Mutating a minibinder against a peptidoglycan-binding protein from an Alphaproteobacteria bacterium

Target sequence: MRTDWDKAIEFVLKMEGEYTLDPDDPGGETMYGISKKAYPSINIKSLTIDEAKAIYLRDYWIPCNCDDLPTAFAVCVFDTAVNMGTGKAKRMLQMALDVEVDGIIGSETLSAASRAGRSRVRKYLALRLAEYARIMATNINLLKYSLNWSYRVLHLMDTVN

Starting binder sequence: MTPQQIALADMLRIYLKYAKDRNDPEFAKEVLKSFRDAFKEEGGKEFLRKLGLTEEEIDLFGW

Co-folded model of the target and the binder:
């Protein structure tokens, strides 16, 4: 049986792909989405998929309390954390749930998530799309990513349907 | 239209088309609300007109 972790990590790895070195990307080389800039002590070219999964679990899944979230939110929050950072992913969840936005996924946030219907999942992803639009509007250099960011979220919508 | 406004309109067209193709008007409503909130805009159709969406496009999306 697939766990929520298995579903979420499969999505992220599908979206991130394997080794890349984009000379225009200030993050440097990446493997499975793990960048040299974010992890300067890691040998990126030799990073295994199991090592990448361990990093995603330790630095993204666990800090976002994804084990305690309903499946749709766990997958959405995890992918958002990978793309935009754990702090913003957690605050965006709280905004979607209309609870206090303090970045701490505690009992109030978890209770609201357990009661939430599909409309709150739609709101979460709509907030993420709007945040990309806001970022792009304030930094013209990021316009080139607008389609890539957009389609990743729409694919995520299809995944957590 | 600035390049940013053009890109915003294109993004909204993609999202609203997706919602229409999936028969998911609630997603379209959440997207429009979130964009208006993020840009501190009011009025649904008037916001879309500011971004250059045509009346045919606005009608196609069904709100």
């Amino acid at each position: 049986m697939r766990t929520d972790w298995d579903k979420a990590i499969e999505f992220v790895l599908k979206m991130e792909g394997e080794y890349t070195l984009d000379p225009d990307d200030p993050g440097g080389e990446t493997m499975y989405g793990i960048s040299k800039k974010a992890y300067p002590s890691i040998n990126i070219k030799s990073l295994t998929i199991d090592e990448a999964k361990a990093i995603y679990l330790r630095d993204y899944w666990i800090p976002c309390n994804c084990d305690d979230l309903p499946t749709a939110f766990a997958v959405c929050v995890f992918d958002t954390a990978v793309n935009m950072g754990t702090g913003k992913a957690k605050r965006m969840l709280q905004m979607a749930l209309d609870v206090e936005v303090d970045g701490i996924i505690g009992s109030e946030t978890l209770s609201a998530a357990s009661r939430a219907g599909r409309s709150r999942v739609r709101k979460y992803l709509a907030l993420r799309l709007a945040e990309y639009a806001r970022i792009m509007a304030t930094n013209i250099n990021l316009l080139k990513y607008s389609l890539n960011w957009s389609y990743r979220v729409l694919h995520l919508m299809d995944t957590v349907n | 239209m600035t390049p940013q406004q053009i890109a915003l309109a294109d993004m909204l067209r993609i999202y609203l088309k997706y919602a229409k193709d999936r028969n998911d008007p609630e997603f379209a409503k959440e997207v429009l609300k979130s964009f208006r909130d993020a840009f501190k805009e009011e009025g649904g159709k008037e916001f879309l007109r500011k971004l250059g969406l045509t009346e045919e496009e606005i009608d196609l999306f069904g709100w």

The site was a largely helical surface of the target, running from R122 to N161. Nonpolar residues such as A126, L129, A130, A133, M136, L154 and M157 lay among charged ones, including R122, E131, R134 and D158. The 63-residue binder met this surface with its first two helices and the loop between them. Throughout, residues numbered up to 63 belong to the binder, and those from 122 onward to the target.

All structures were generated by a model, and all effects on binding were predicted from them, not measured. Each mutant was made from, and compared with, the best design so far, called the template.

1. The L8D/I14F mutant was far less likely to bind than the starting design, by the model. In helix 1, L8 had rested on the target's A133 and M136, and I14 on its Y151. The mutant could not be placed reliably, so its contacts were unknown. Burying a charged aspartate against nonpolar groups is usually costly, but the bulkier phenylalanine may also have contributed.

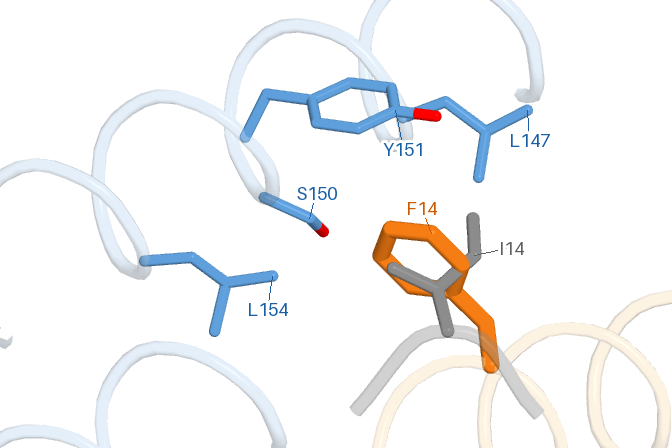
The binder's I14F mutation near target L147, S150, Y151 and L154, with the old side chain gray, the new one orange and target residues blue. Here and below, any dashes link polar atoms that lie close in one sampled model; some don't hold up in repeat predictions, and the text doesn't count them.

2. F27M, in helix 2, was predicted to diminish binding. The phenylalanine had lain against the target's R122, L154 and M157. Methionine kept R122 and M157 and reached L125 and A126, but lost L154. A broad, rigid ring probably filled this space better than a flexible chain.

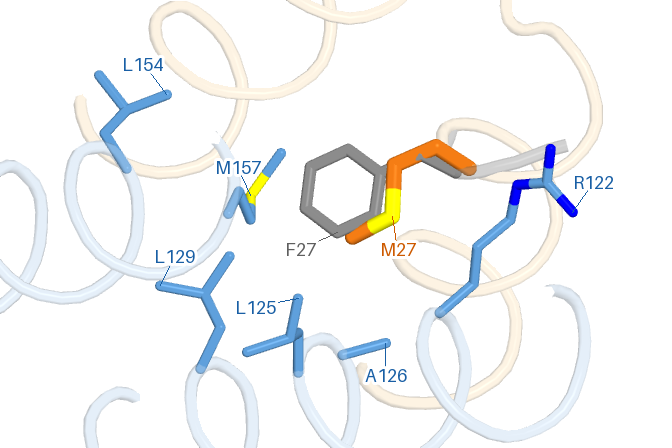
F27M beside target R122, L125, A126, L154 and M157.

3. Y18M, in helix 1, was expected to hurt badly. The tyrosine had covered the target's L154, M157 and D158 and formed a hydrogen bond to D158, whereas methionine touched only L154. The position appeared to need a large ring, a hydrogen-bond donor or both.

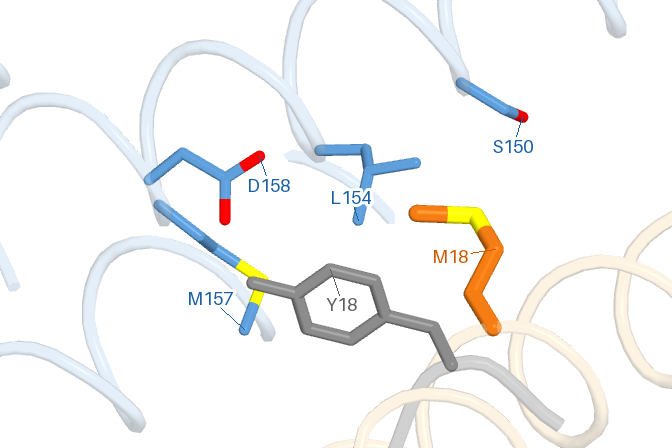
Y18M with target S150, L154, M157 and D158.

4. The helix 1 pair Y15N/R22W was predicted to be harmful. Asparagine retained the tyrosine's hydrogen bond to the target's S150 and its contacts with L129 and L154. Tryptophan gave up the arginine's salt bridge to D158 and settled on L154 and M157, while the binder's Y18 lost its M157 contact and its hydrogen bond to D158. The new ring may have displaced Y18, although the two mutations could not be judged separately.

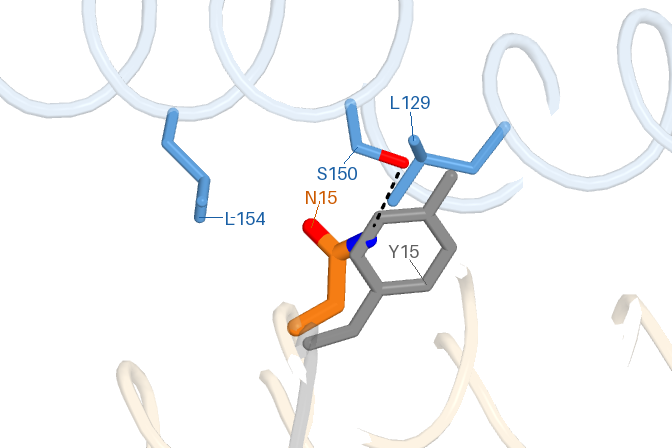
Y15N near target L129, S150 and L154.

5. A38E, in helix 2, was predicted to boost binding. Alanine had only grazed the target's A130, but the longer glutamate packed against both A130 and R134. This added contact presumably outweighed any repulsion from the target's nearby E131. The mutant became the template.

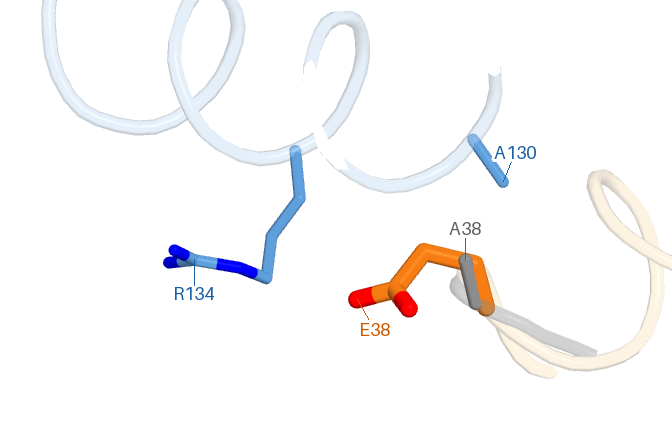
A38E next to target A130 and R134.

6. E42M made the binder much less likely to bind, by the model. Neither side chain at this loop position touched the target consistently. Some helix 1 contacts shifted, but they offered no clear explanation. Replacing a charged loop residue with a nonpolar one may have affected the binder's own structure.

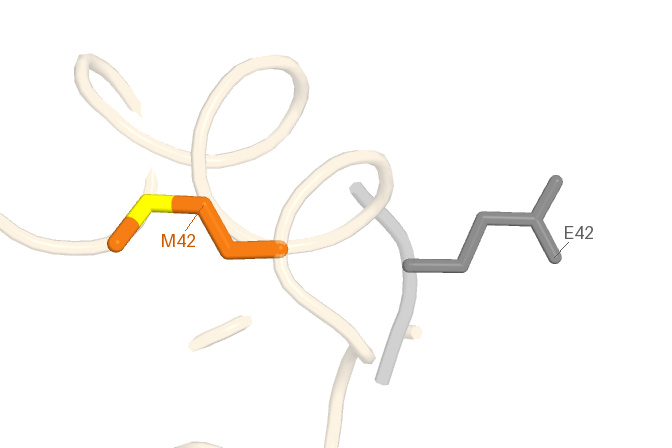
E42M, with the old binder laid onto the new pose and no target residue close enough to draw.

7. F47L, in helix 3, was predicted to be very harmful. This position also had no lasting contact with the target before or after, yet the binder's E26 came away from R122, and its V31 from A126. The phenylalanine may have helped support the binding helices, an idea the interface contacts alone could not establish.

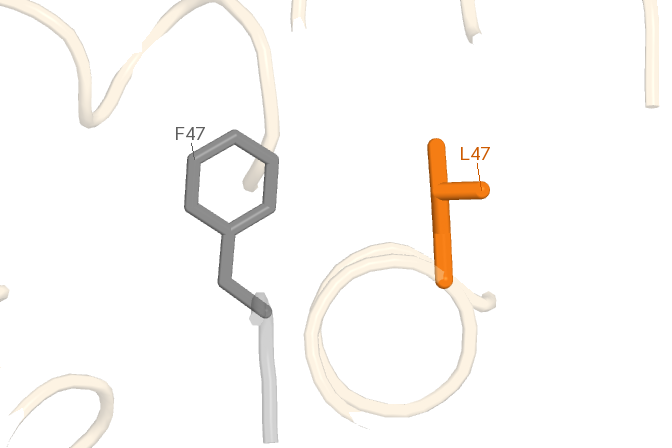
F47L after overlaying the old binder on the new pose, with no target residue near enough to show.

8. S34G was predicted to diminish binding sharply. Serine, in helix 2, had fitted against the target's A126 and L127, while glycine merely brushed A130. The neighboring F35 also lost its contact with L129. Glycine probably left a gap, and its flexibility may have loosened the helix.

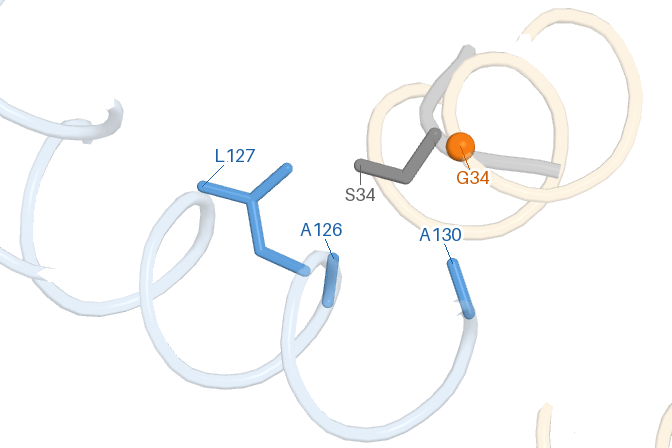
S34G opposite target A126, L127 and A130.

9. Y15V/F47L was expected to hurt. Valine hardly reached the target's L129 and L154 and could not make the tyrosine's hydrogen bond to S150, while position 47 remained out of steady contact. The predicted loss was milder than that from F47L alone, so it could not simply be blamed on the valine.

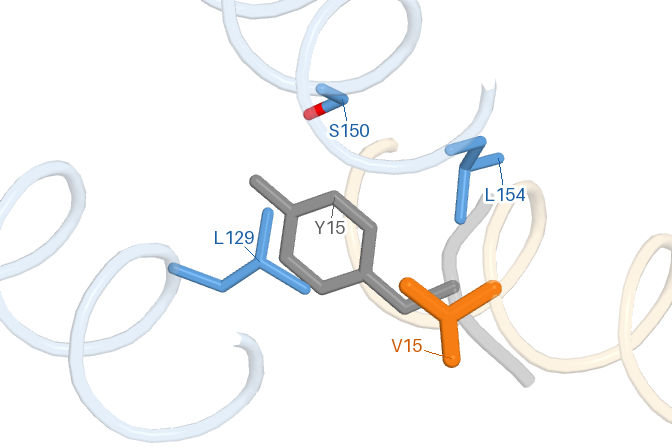
Y15V facing target L129, S150 and L154.

10. A7G, in helix 1, was predicted to be harmless, though no improvement. Alanine had packed on the target's M136 and L143, and glycine kept only a faint touch on them. The methyl group apparently contributed little. The template still carried A38E alone.

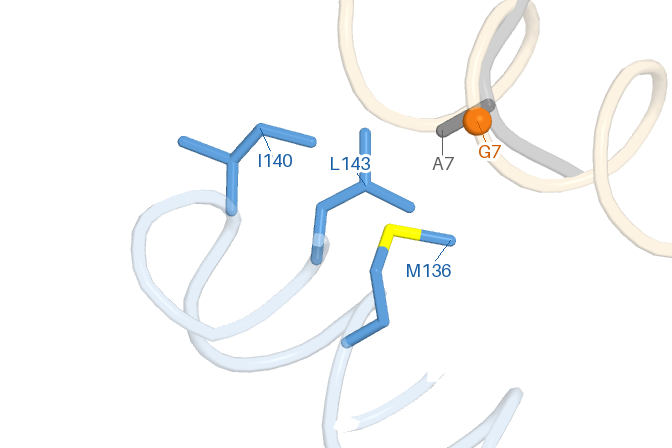
A7G near target M136, I140 and L143.

11. By the model, the helix 2 mutant E26L/F39P was far less likely to bind. Leucine lay against the target's R122, as glutamate had. Proline, however, held none of the phenylalanine's contacts with A133, R134 and A137, and the binder's E38 slipped off R134. Lost packing and proline's tendency to break helices were plausible causes, though an effect of E26L was not excluded.

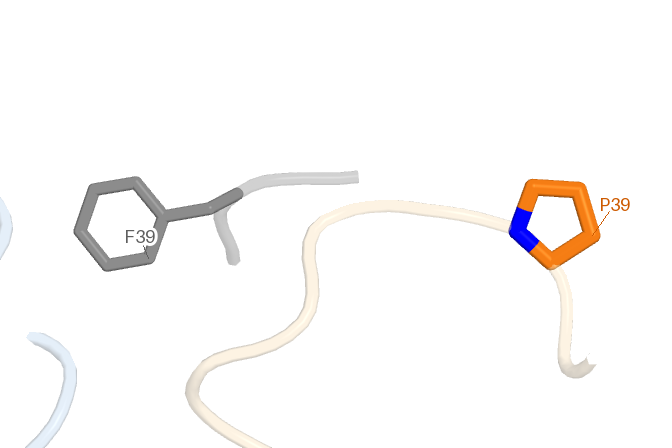
F39P, shown with the old binder superimposed on the new pose and no target residue within drawing range.

12. E38D was predicted to diminish binding. Aspartate, one methylene shorter, formed a salt bridge with the target's R134 but lacked the glutamate's packing on A130 and R134. The binder's V31 also left A126. Fit against the surface seemed to matter more here than pairing opposite charges.

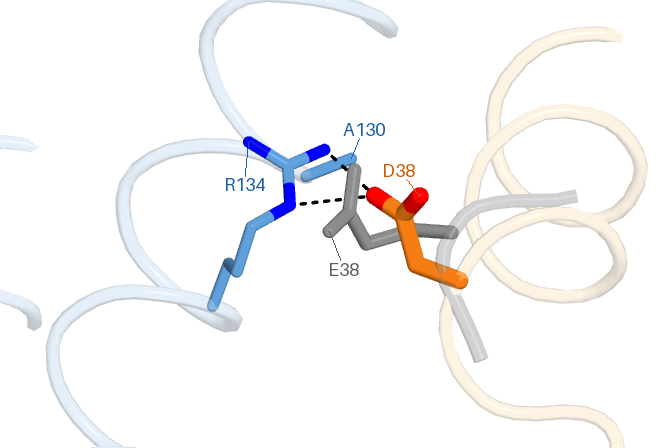
E38D with target A130 and R134.

13. Y15K/E26G was expected to hurt severely. Y15 had contacted the target's L129 and S150, and E26 its R122, but the model found no dependable placement for the mutant. Lysine would bring a charge to a largely nonpolar patch, and glycine could destabilize helix 2. Either or both might have been responsible.

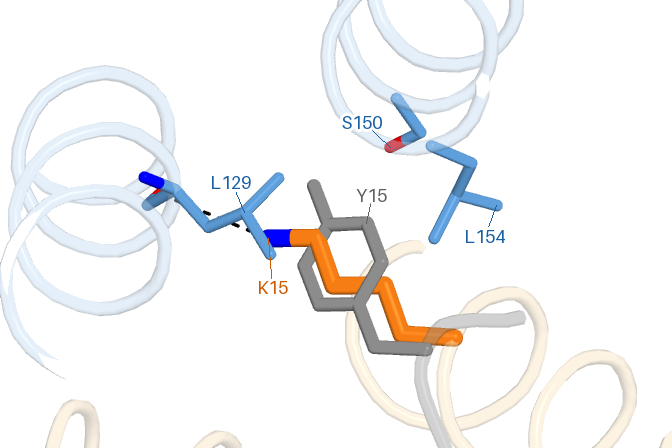
Y15K by target L129, S150 and L154.

14. S34N was predicted to be strongly harmful. Where serine had sat snugly on the target's A126 and L127, asparagine only skimmed these residues and A130. The binder's V31 lost A126 and its F39 lost R134, although E38 gained a salt bridge to R134. Together with S34G, this suggested a tight space that suited a small side chain but tolerated neither its removal nor a larger amide.

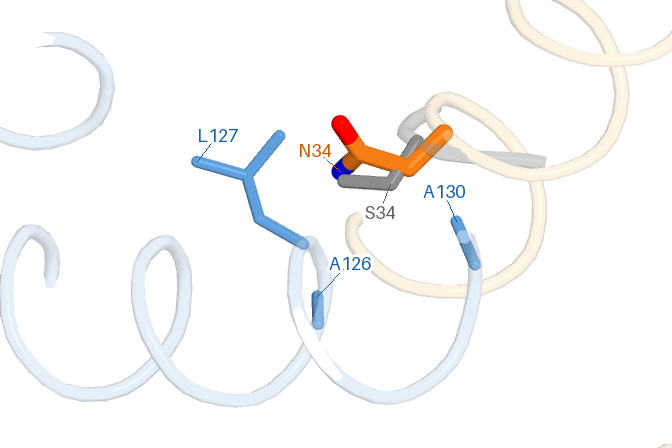
S34N against target A126, L127 and A130.

15. The I14L/Y15V mutant was more likely to bind, by the model. Leucine kept the isoleucine's contact with the target's Y151 and added L147. Valine gave up the hydrogen bond to S150 and only grazed L129, which the binder's M11 now contacted. Helix 1 may have seated better with this pair of nonpolar side chains, but neither mutation was tested alone. Both joined A38E in the new template.

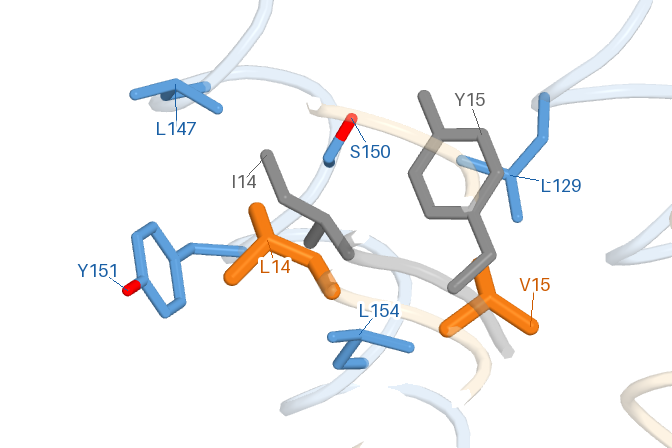
I14L and Y15V among target L129, L147, S150, Y151 and L154.

16. E26D/E38T was predicted to leave binding about the same. Aspartate stayed against the target's R122, and threonine packed on R134 without placing a negative charge near E131. In this combination, position 38 did not need to be acidic, consistent with the idea that packing was its main role. Neither mutation was kept.

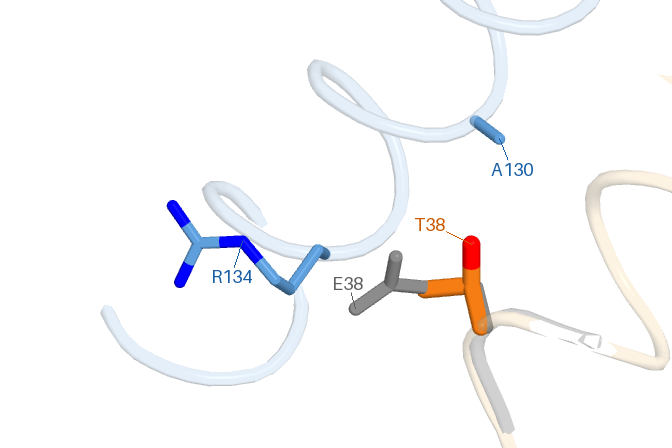
E38T beside target A130 and R134.

17. R22N, in helix 1, was expected neither to help nor to hurt. The arginine's salt bridge to the target's D158 gave way to a glancing contact. Salt bridges at the edge of an interface often add little because water competes for both charges, which may have been the case here. The template retained R22.

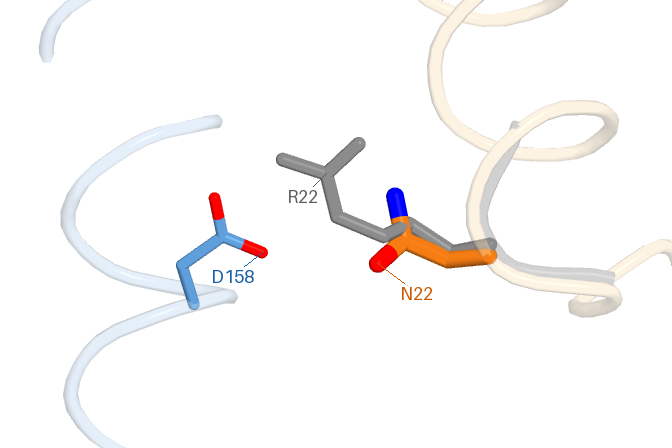
R22N near target D158.

18. Y18W/F35R was predicted to be harmful. Tryptophan reproduced the tyrosine's contacts with the target's L154, M157 and D158, including the hydrogen bond. In helix 2, arginine kept only A130 from the L129, A130 and A133 patch that phenylalanine had covered. A charge on this nonpolar surface was the likelier cause, although the mutations were not separated.

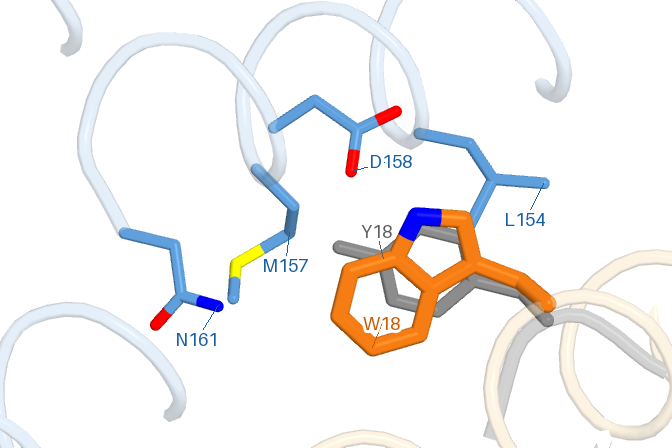
Y18W with target L154, M157, D158 and N161.

19. F39V was predicted to diminish binding greatly. Phenylalanine had reached from helix 2 to the target's A133 and A137, whereas valine made no stable contact, and the binder's Q4 also lost A137. As with proline at this position, a short side chain apparently could not span the gap to these small target residues.

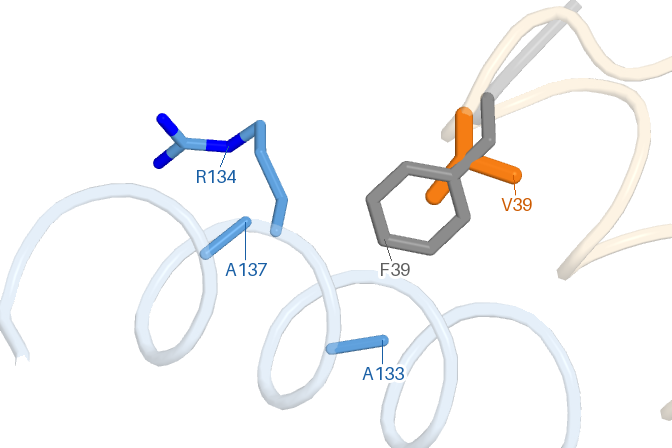
F39V opposite target A133, R134 and A137.

The best design overall was mutant 15, which carried I14L/Y15V/A38E. By the model, it was far more likely to bind than the starting design, and its interface was predicted with confidence.

Final binder sequence: MTPQQIALADMLRLVLKYAKDRNDPEFAKEVLKSFRDEFKEEGGKEFLRKLGLTEEEIDLFGW

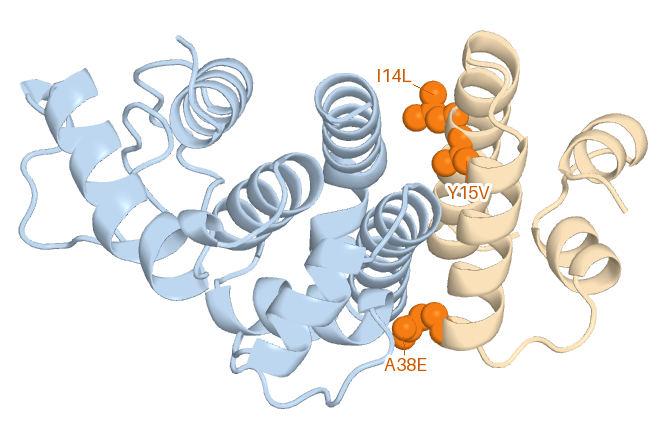
The final complex, with the target pale blue, the binder pale orange and the side chains that differ from the start shown as orange spheres.

For this target, the predictions favored large aromatic side chains over the nonpolar surface. The clearest cases were the binder's Y18, covering target L154 and M157 with a hydrogen bond to D158; F27, lying between R122 and L154; and F39, reaching A133 and A137. Evidence for F35, on L129, A130 and A133, came only from a double mutant. In helix 1, L8 and M11 supplied further nonpolar contact around A133, and the preferred pair at positions 14 and 15 was leucine, against L147 and Y151, with valine beside it.

Elsewhere, the predictions favored a close fit over added charge pairs. Position 34 was best left as a small serine against target A126. Position 38 favored a side chain that packed on R134, as glutamate did, with threonine tolerated alongside E26D. The A7 methyl group, the R22 salt bridge and the hydrogen bond from position 15 all appeared dispensable.

The model argued against replacing the rings at 18, 27 and 39 with smaller or more flexible side chains, against glycine or asparagine at 34, and against aspartate at 38. Less certainly, it disfavored charges facing nonpolar patches at 8, 15 and 35. It also favored keeping E42 and F47, whose replacement was predicted to be very harmful even though neither made steady contact with the target.